The target is an Fe-S metabolism associated domain-containing protein from Actinomycetes.

Target sequence: MTVLPHDPSSDTPHLPEALLELVQDLADLSPTERMDLLTELADELPPPPPQLAGDPGFERVEECQSPVNVLAQVRDETVSMHVEAPPSATATRALAAILREGVDGEPVAAVLALPADLPLRLGLEGTVSPLRLGGMAGMLARVQRQVRTATR

Starting minibinder sequence: SEELERLIEEMREEAAEMAEEGQEELAEYALAALDTAERIVEEYEDPEEIEREIFRRFRNLDFIFGDLMDAFYEVLEELKEEAENN

In silico complex, binder last:
Amino acid sequence: MTVLPHDPSSDTPHLPEALLELVQDLADLSPTERMDLLTELADELPPPPPQLAGDPGFERVEECQSPVNVLAQVRDETVSMHVEAPPSATATRALAAILREGVDGEPVAAVLALPADLPLRLGLEGTVSPLRLGGMAGMLARVQRQVRTATR
Amino acid sequence: SEELERLIEEMREEAAEMAEEGQEELAEYALAALDTAERIVEEYEDPEEIEREIFRRFRNLDFIFGDLMDAFYEVLEELKEEAENN
């Protein structure tokens, strides 16, 4: 494998280090091993704090057929991300957990710099259906819009 | 239920297409899981037990069969409501 100095097309934003590490971890796994890892991430997705239950800022992610809602808040230029998803929505919960790795606790600038095609950069197309990856894209778009609104 | 069995058959058709497109390992996994899922649907009468067994053993199908798994859980929810109303 040849290591390049840098990719000229990297004028677009880079993925956060945590997501790059995940991509590397997934790259050496079989499809079934990837699904096992993703299932662990789904189980680790925290519920929103109780004080945010029913917060009107939660936005339905229409790309998801399950009732999935996202809320991003900004405090001191730092983003928090919260997800409501049914326990049975294993794939959506896993993808939300991954997205939170790049969003939750991160600076506003870093969150807004995440590429719109982030789901396609994770190397999951042979493991996760395109519909599920589209749901992740929907979550990211709504989070970024909420962050923009909160900082204007 | 006949509707659950229809959804399983639709998932089998998609898995066969995956094999033809070069995803043989994932297709084999999915087909084996669907064979077991069909036995669960046939063995259990209680939709809550079906849901628990499917979630416990085959929640990974949610990565593979997006829309069809969503429909599968929706049918189970409808069956649970019917059981409670009777």

The structures and binding effects described here, however plausible, are computed predictions and have not been measured.

## Round 1: position 63

With valine in place of the binder's Phe63, predicted binding strength is far lower than for the reference, the best design so far and for now the starting one. Phe63, in helix 3, nestles among the target's Met35, Leu38, Thr90, Ala91 and Ala94, while its backbone hydrogen-bonds to that of Ser129. The variant has no reliable bound structure. Valine is probably too short to fill this largely nonpolar pocket.

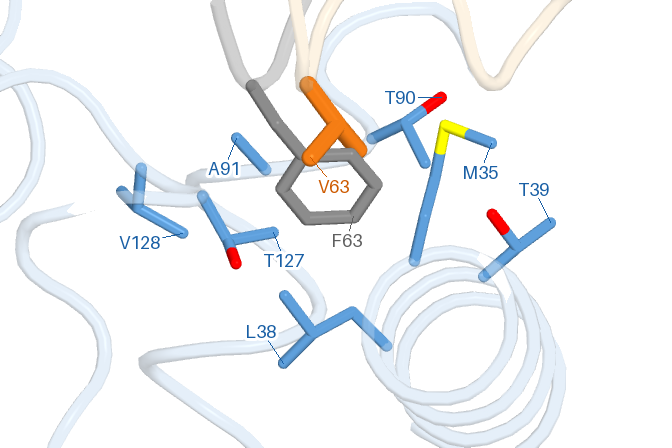
Valine in place of Phe63 near the target's Met35, Leu38 and Ala91, with the old side chain gray, the new one orange and target residues blue. Here and below, any dashes link polar atoms that lie close in one sampled model; the discussion ignores those that don't recur across predictions.

## Round 2: position 63

For the variant with leucine in place of Phe63, predicted affinity falls steeply relative to the reference. Again the binder cannot be placed on the target with confidence. Leucine is hydrophobic and longer than valine, so the pocket seems to ask for more than a greasy side chain, perhaps the broad, flat face of a ring.

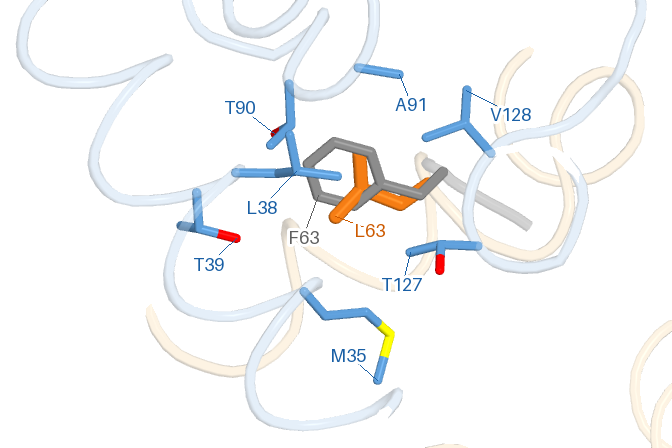
Leucine in place of Phe63, with the target's Met35, Leu38, Thr90 and Ala91.

## Round 3: positions 26 and 63

Swapping in alanine for Leu26 and leucine for Phe63 is expected to leave a much weaker binder. Leu26, in helix 2, rests against the target's Met35 in the reference, but the variant yields no dependable complex. Leucine at 63 does comparable damage alone, so this round says little about alanine at 26.

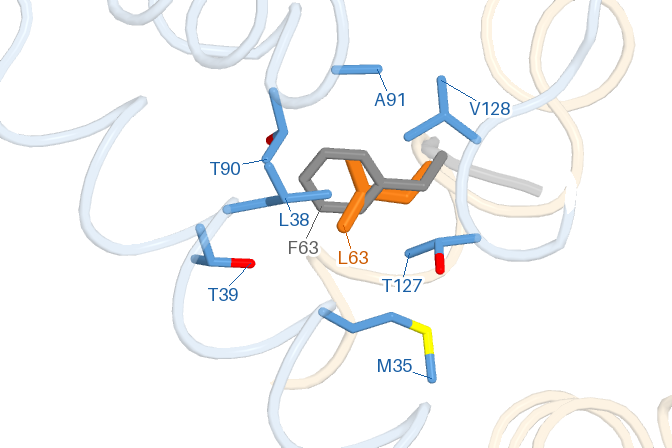
Leucine in place of Phe63, beside the target's Met35, Leu38 and Ala91.

## Round 4: positions 59 and 63

Alanine in place of Arg59 and tryptophan in place of Phe63: predicted binding is far down against the reference. Arg59, in helix 3, lies along the target's Thr39 and Thr90, hydrogen-bonds to Thr90 and forms a salt bridge with Asp43. Alanine cannot supply that polar chemistry, and tryptophan may be too bulky for the pocket. With no trustworthy structure and both edits made together, the blame cannot be divided.

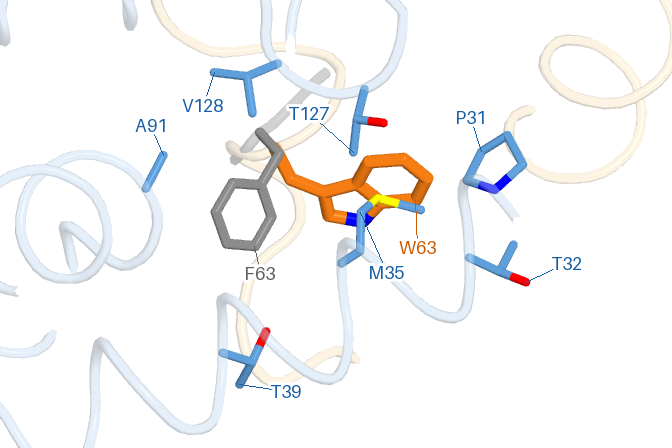
Tryptophan in place of Phe63, laid onto the earlier design's pose, with the target's Met35, Ala91 and Val128.

## Round 5: position 55

For valine in place of Phe55, the predicted call is worse. The phenylalanine, in helix 3, covers Pro87 and Ser88 in a target loop, whereas valine reaches only Ser88. Elsewhere, the binder's Glu25 gains a hydrogen bond to the target's Thr32, but Arg59 loses its hydrogen bond to Thr90 and Asp67 slips off Leu131. The larger ring may help seat the whole binder, and the starting design remains the reference.

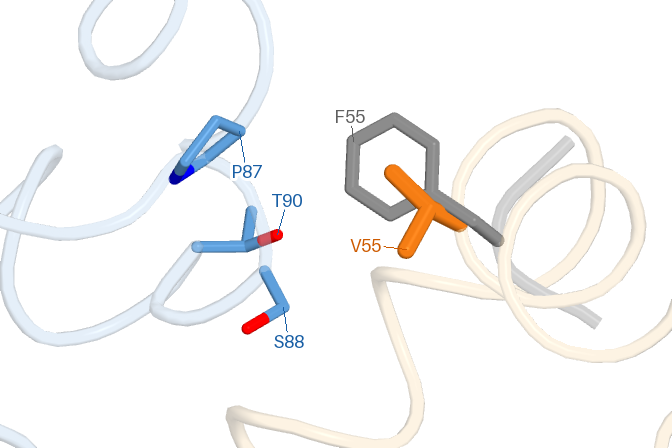
Valine in place of Phe55, with the target's Pro87, Ser88 and Thr90.

## Round 6: positions 23 and 60

What is modeled here is arginine in place of Gln23 with lysine in place of Asn60, and the pair appears to enhance binding. In a binder loop, Gln23 hydrogen-bonds to the backbone of the target's Gly126, while arginine simply leans against that residue. In helix 3, Asn60 touches only the target's Met35. Lysine keeps that contact and extends to Asp36, forming a salt bridge.

The new charge pair is an appealing explanation, though neither edit is tested alone. Both are carried into the new reference.

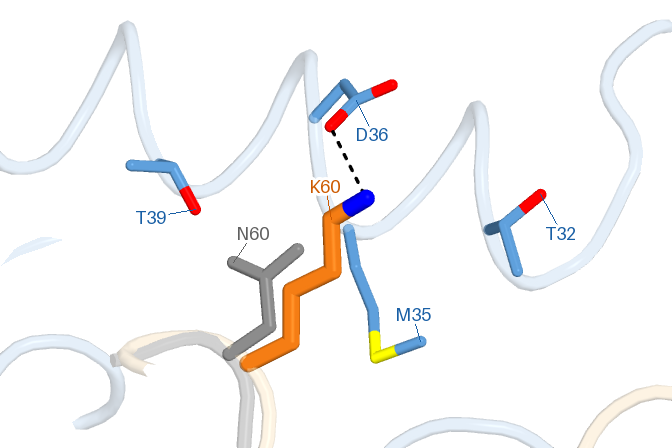
Lysine in place of Asn60, with the target's Thr32, Met35, Asp36 and Thr39.

## Round 7: positions 62 and 66

With glutamate in place of Asp62 and valine in place of Gly66, modeled binding strength seems far lower than for the reference. Asp62, in helix 3, hydrogen-bonds to the backbone of the target's Thr90 and Ala91, and holds Arg132 through both its own backbone and a salt bridge. Glutamate keeps the hydrogen bonds and adds contact with Thr90, but loses the salt bridge.

Gly66, in helix 4, makes backbone hydrogen bonds to the target's Ser129 and Arg132. Valine gives these up and presses against Leu131 and Arg132, while the binder's Phe63 loses a contact it has in the reference with Val128. Either edit could contribute to the drop.

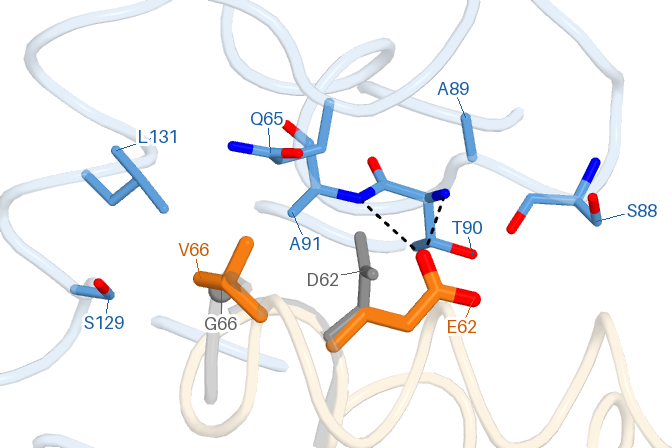
Glutamate in place of Asp62 and valine in place of Gly66, with the target's Thr90, Ala91, Ser129 and Leu131.

## Round 8: position 24

For the variant with valine in place of Glu24, predicted affinity stays about level with the reference. Neither side chain at this helix 2 position makes lasting contact with the target, which probably explains why exchanging a charge for a nonpolar group matters so little. Glu24 stays.

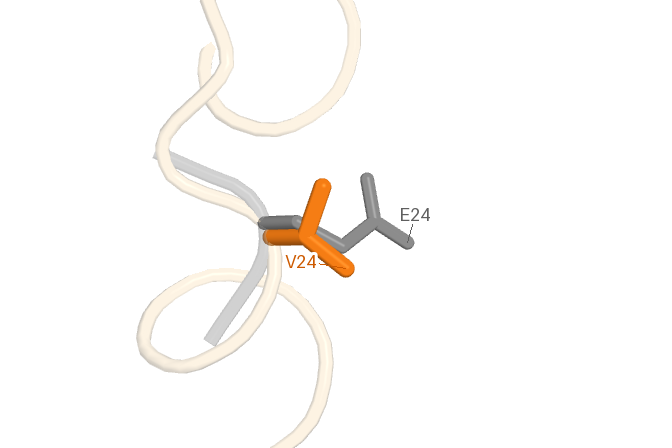
Valine in place of Glu24, with no target residue close enough to be drawn.

## Round 9: position 62

Swapping in glutamate for Asp62, this time alone, is predicted to leave a weaker binder. As in round 7, the hydrogen bonds survive and contact with the target's Thr90 grows, but the salt bridge to Arg132 disappears. The charge is unchanged, so the extra methylene group likely puts the carboxylate out of position. The loss is smaller than in round 7, suggesting that valine at 66 adds harm of its own there.

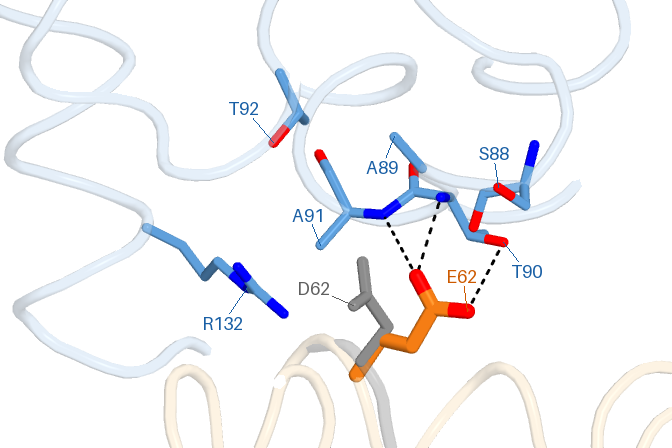
Glutamate in place of Asp62, with the target's Thr90, Ala91 and Arg132.

## Round 10: positions 23 and 60

Glutamate in place of Arg23 and alanine in place of Lys60: computed binding is down against the reference. Glutamate only grazes the target's Gly126, where arginine makes fuller contact. Alanine still touches Met35 but loses Asp36 and the salt bridge. This agrees with round 6 in favoring long, positive side chains here, again without showing which position matters more.

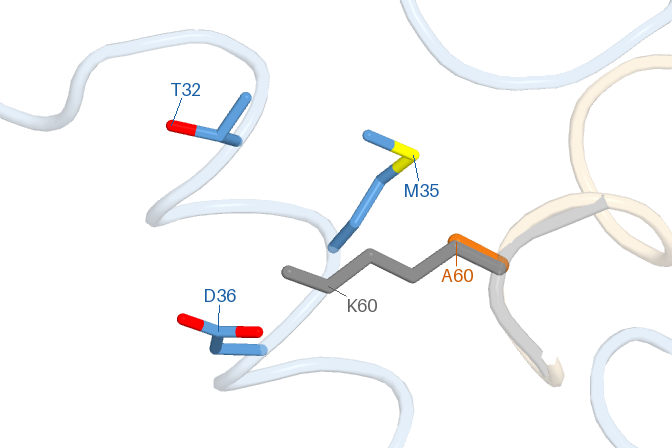
Alanine in place of Lys60, with the target's Thr32, Met35 and Asp36.

## Round 11: position 26

For valine in place of Leu26, the predicted call is better. Leucine touches the target's Met35, whereas valine sits against Pro31 instead. The binder's Lys60, Phe63 and Ile64 also serve Met35, so leucine may be dispensable there, and a compact side chain may fit more comfortably beside the proline. Val26 joins the reference.

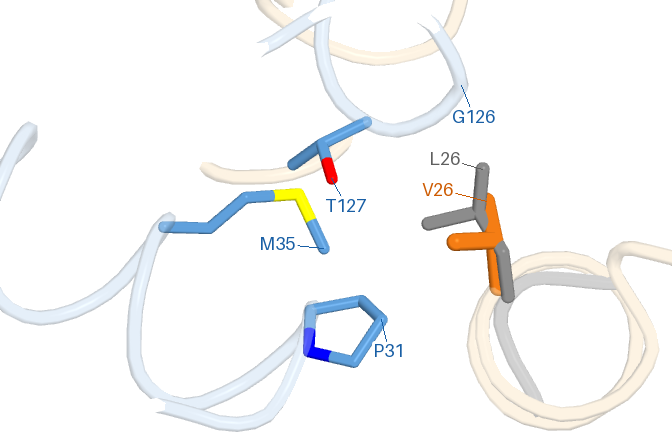
Valine in place of Leu26, with the target's Pro31, Met35, Gly126 and Thr127.

## Round 12: positions 23 and 59

This round models asparagine in place of Arg23 with histidine in place of Arg59, and the pair appears to impair binding. Asparagine keeps contact with the target's Gly126 and adds a hydrogen bond to its backbone. Histidine still touches Thr39 and hydrogen-bonds to Thr90, but lies less closely against Thr90 and has no salt bridge to Asp43. The binder's Lys60 also loses some contact with Asp36.

Histidine is shorter than arginine and mostly uncharged, making the missing salt bridge a plausible cause, though the two edits are not separated.

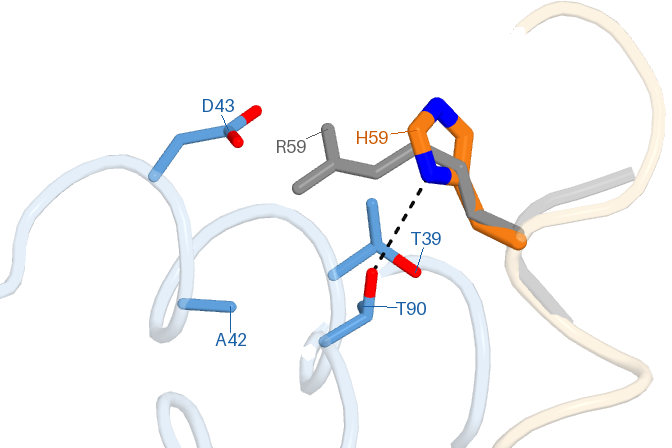
Histidine in place of Arg59, with the target's Thr39, Ala42, Asp43 and Thr90.

## Round 13: position 79

With methionine in place of Leu79, predicted binding strength seems level with the reference. This helix 4 position has no persistent contact with the target before or after the edit, and the two hydrophobic side chains are similar in size. Leu79 is retained.

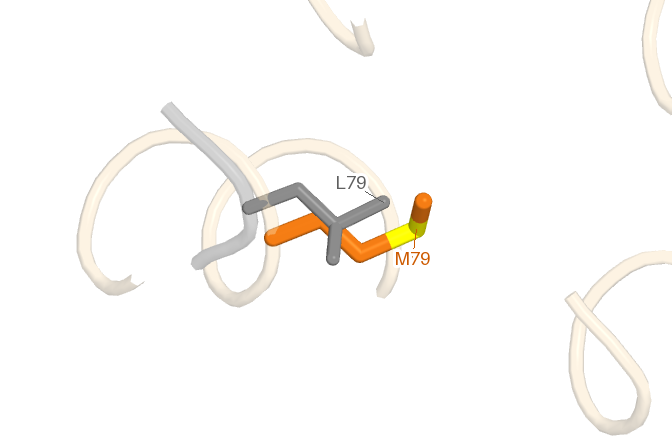
Methionine in place of Leu79, with no target residue near enough to be shown.

## Round 14: position 58

For the variant with valine in place of Phe58, predicted affinity rises relative to the reference. Neither residue, in helix 3, steadily touches the target. Elsewhere, the binder's Tyr29 gains contact with the target's Met35, while Arg59 stops lying against Thr90 but keeps its hydrogen bond. These shifts do not clearly explain the gain, although a smaller side chain might let the binder's helices settle differently. Val58 is carried forward.

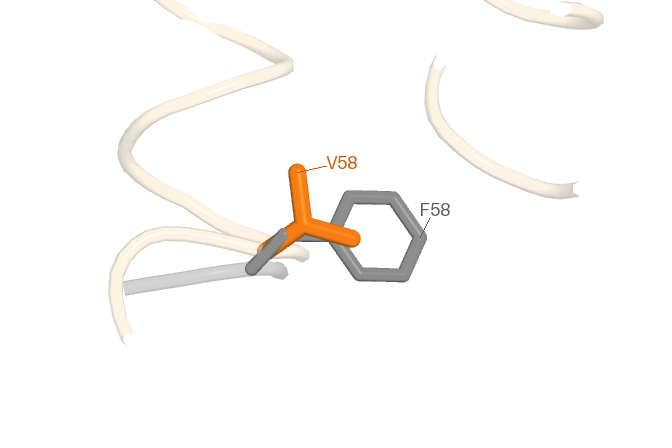
Valine in place of Phe58, with no target residue within drawing range.

## Round 15: position 29

Swapping in phenylalanine for Tyr29 is expected to leave an about equally good binder. In helix 2, tyrosine rests on the target's Met35, and phenylalanine touches both Met35 and Thr32. The shared ring appears to do the work, with little need for the hydroxyl. The reference keeps Tyr29.

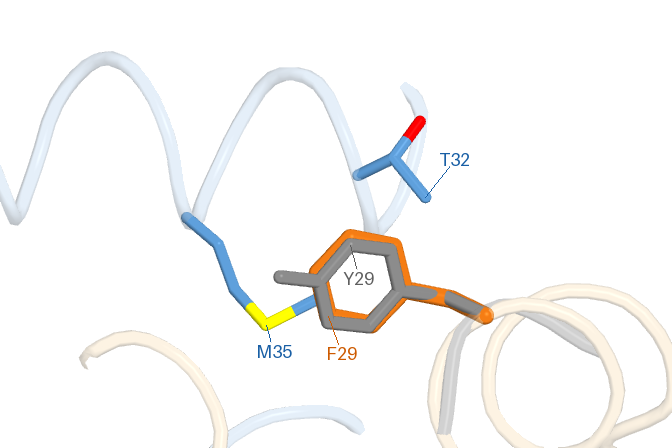
Phenylalanine in place of Tyr29, with the target's Thr32 and Met35.

## Round 16: position 67

Glutamate in place of Asp67: predicted binding is essentially flat against the reference. Aspartate, in helix 4, only brushes the target's Leu131, and the longer glutamate makes firmer contact. A charged side chain against a leucine probably earns little either way, and Asp67 stays.

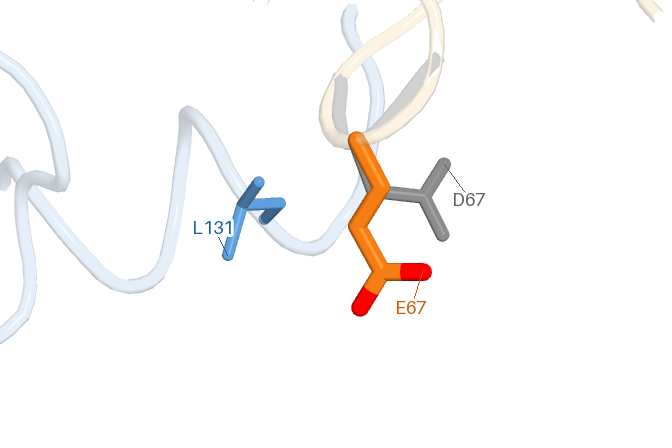
Glutamate in place of Asp67, beside the target's Leu131.

## Round 17: position 66

For asparagine in place of Gly66, the predicted call is far worse. Asparagine touches the target's Ser129, Leu131 and Arg132, but glycine's backbone hydrogen bond to Arg132 is gone, and the binder's Phe63 loses Val128. Valine brings similar losses in round 7. Since polar and nonpolar replacements behave alike, the likely trouble is bulk: a side chain here seems to hold the binder's backbone away from the target.

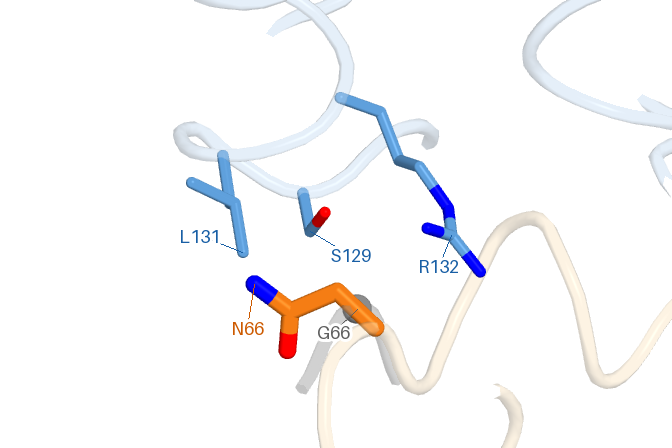
Asparagine in place of Gly66, with the target's Ser129, Leu131 and Arg132.

## Round 18: position 59

What is modeled in this case is leucine in place of Arg59, and it appears to impair binding. Leucine lies against the target's Thr39 and Thr90, but forms neither arginine's salt bridge to Asp43 nor its hydrogen bond to Thr90. Nonpolar contact seems unable to replace these interactions, which also fits the histidine and alanine variants. Arg59 stays.

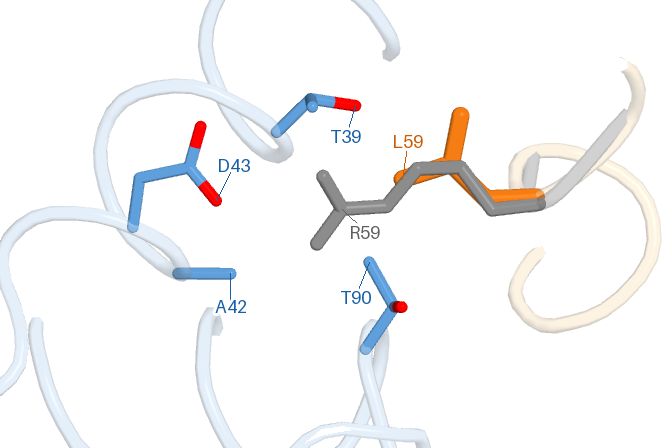
Leucine in place of Arg59, with the target's Thr39, Ala42, Asp43 and Thr90.

## The resulting design

The overall best is the reference from round 14, with arginine in place of Gln23, valine in place of Leu26, valine in place of Phe58 and lysine in place of Asn60. Its interface is modeled with confidence, and it is predicted to bind far better than the starting design.

Final sequence: SEELERLIEEMREEAAEMAEEGREEVAEYALAALDTAERIVEEYEDPEEIEREIFRRVRKLDFIFGDLMDAFYEVLEELKEEAENN

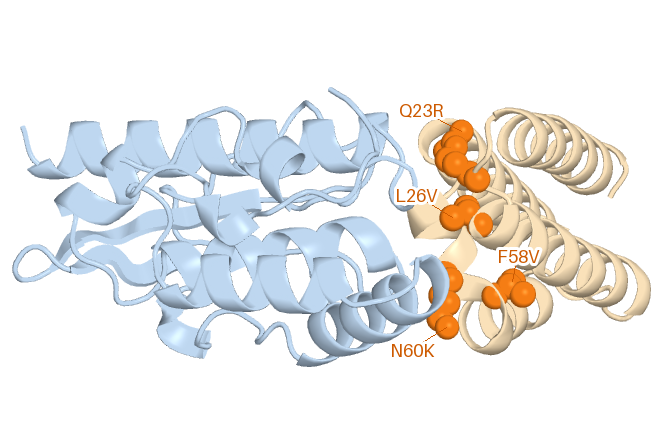
The whole final complex, with the target pale blue, the binder pale orange and the side chains that differ from the start as orange spheres.

## What this target wants

The predictions favor phenylalanine at binder position 63, filling the pocket lined by the target's Met35, Leu38, Thr90, Ala91, Ala94 and Val128. Nearby, they favor aspartate at 62 and glycine at 66, which together hold the target's Arg132. The binder's Asp70 also pairs with Arg132, and Glu25 hydrogen-bonds to Ser30 and Thr32, but neither is tested by an edit.

Facing the target's Asp43 and Asp36, long positive side chains are preferred: arginine at 59 and lysine at 60, the latter supported only together with arginine at 23. The predictions also favor valine at 26 beside the target's Pro31, phenylalanine over valine at 55, and either tyrosine or phenylalanine at 29 against Met35. Valine at 58 helps without steady target contact, while positions 24, 67 and 79 tolerate the edits tried.

The predictions argue against smaller aliphatic residues at 63, added bulk at 66, a longer acid at 62 and loss of the positive charge at 59. On this target, extra surface contact does not appear to repay the loss of a well-placed salt bridge or the close approach that glycine allows.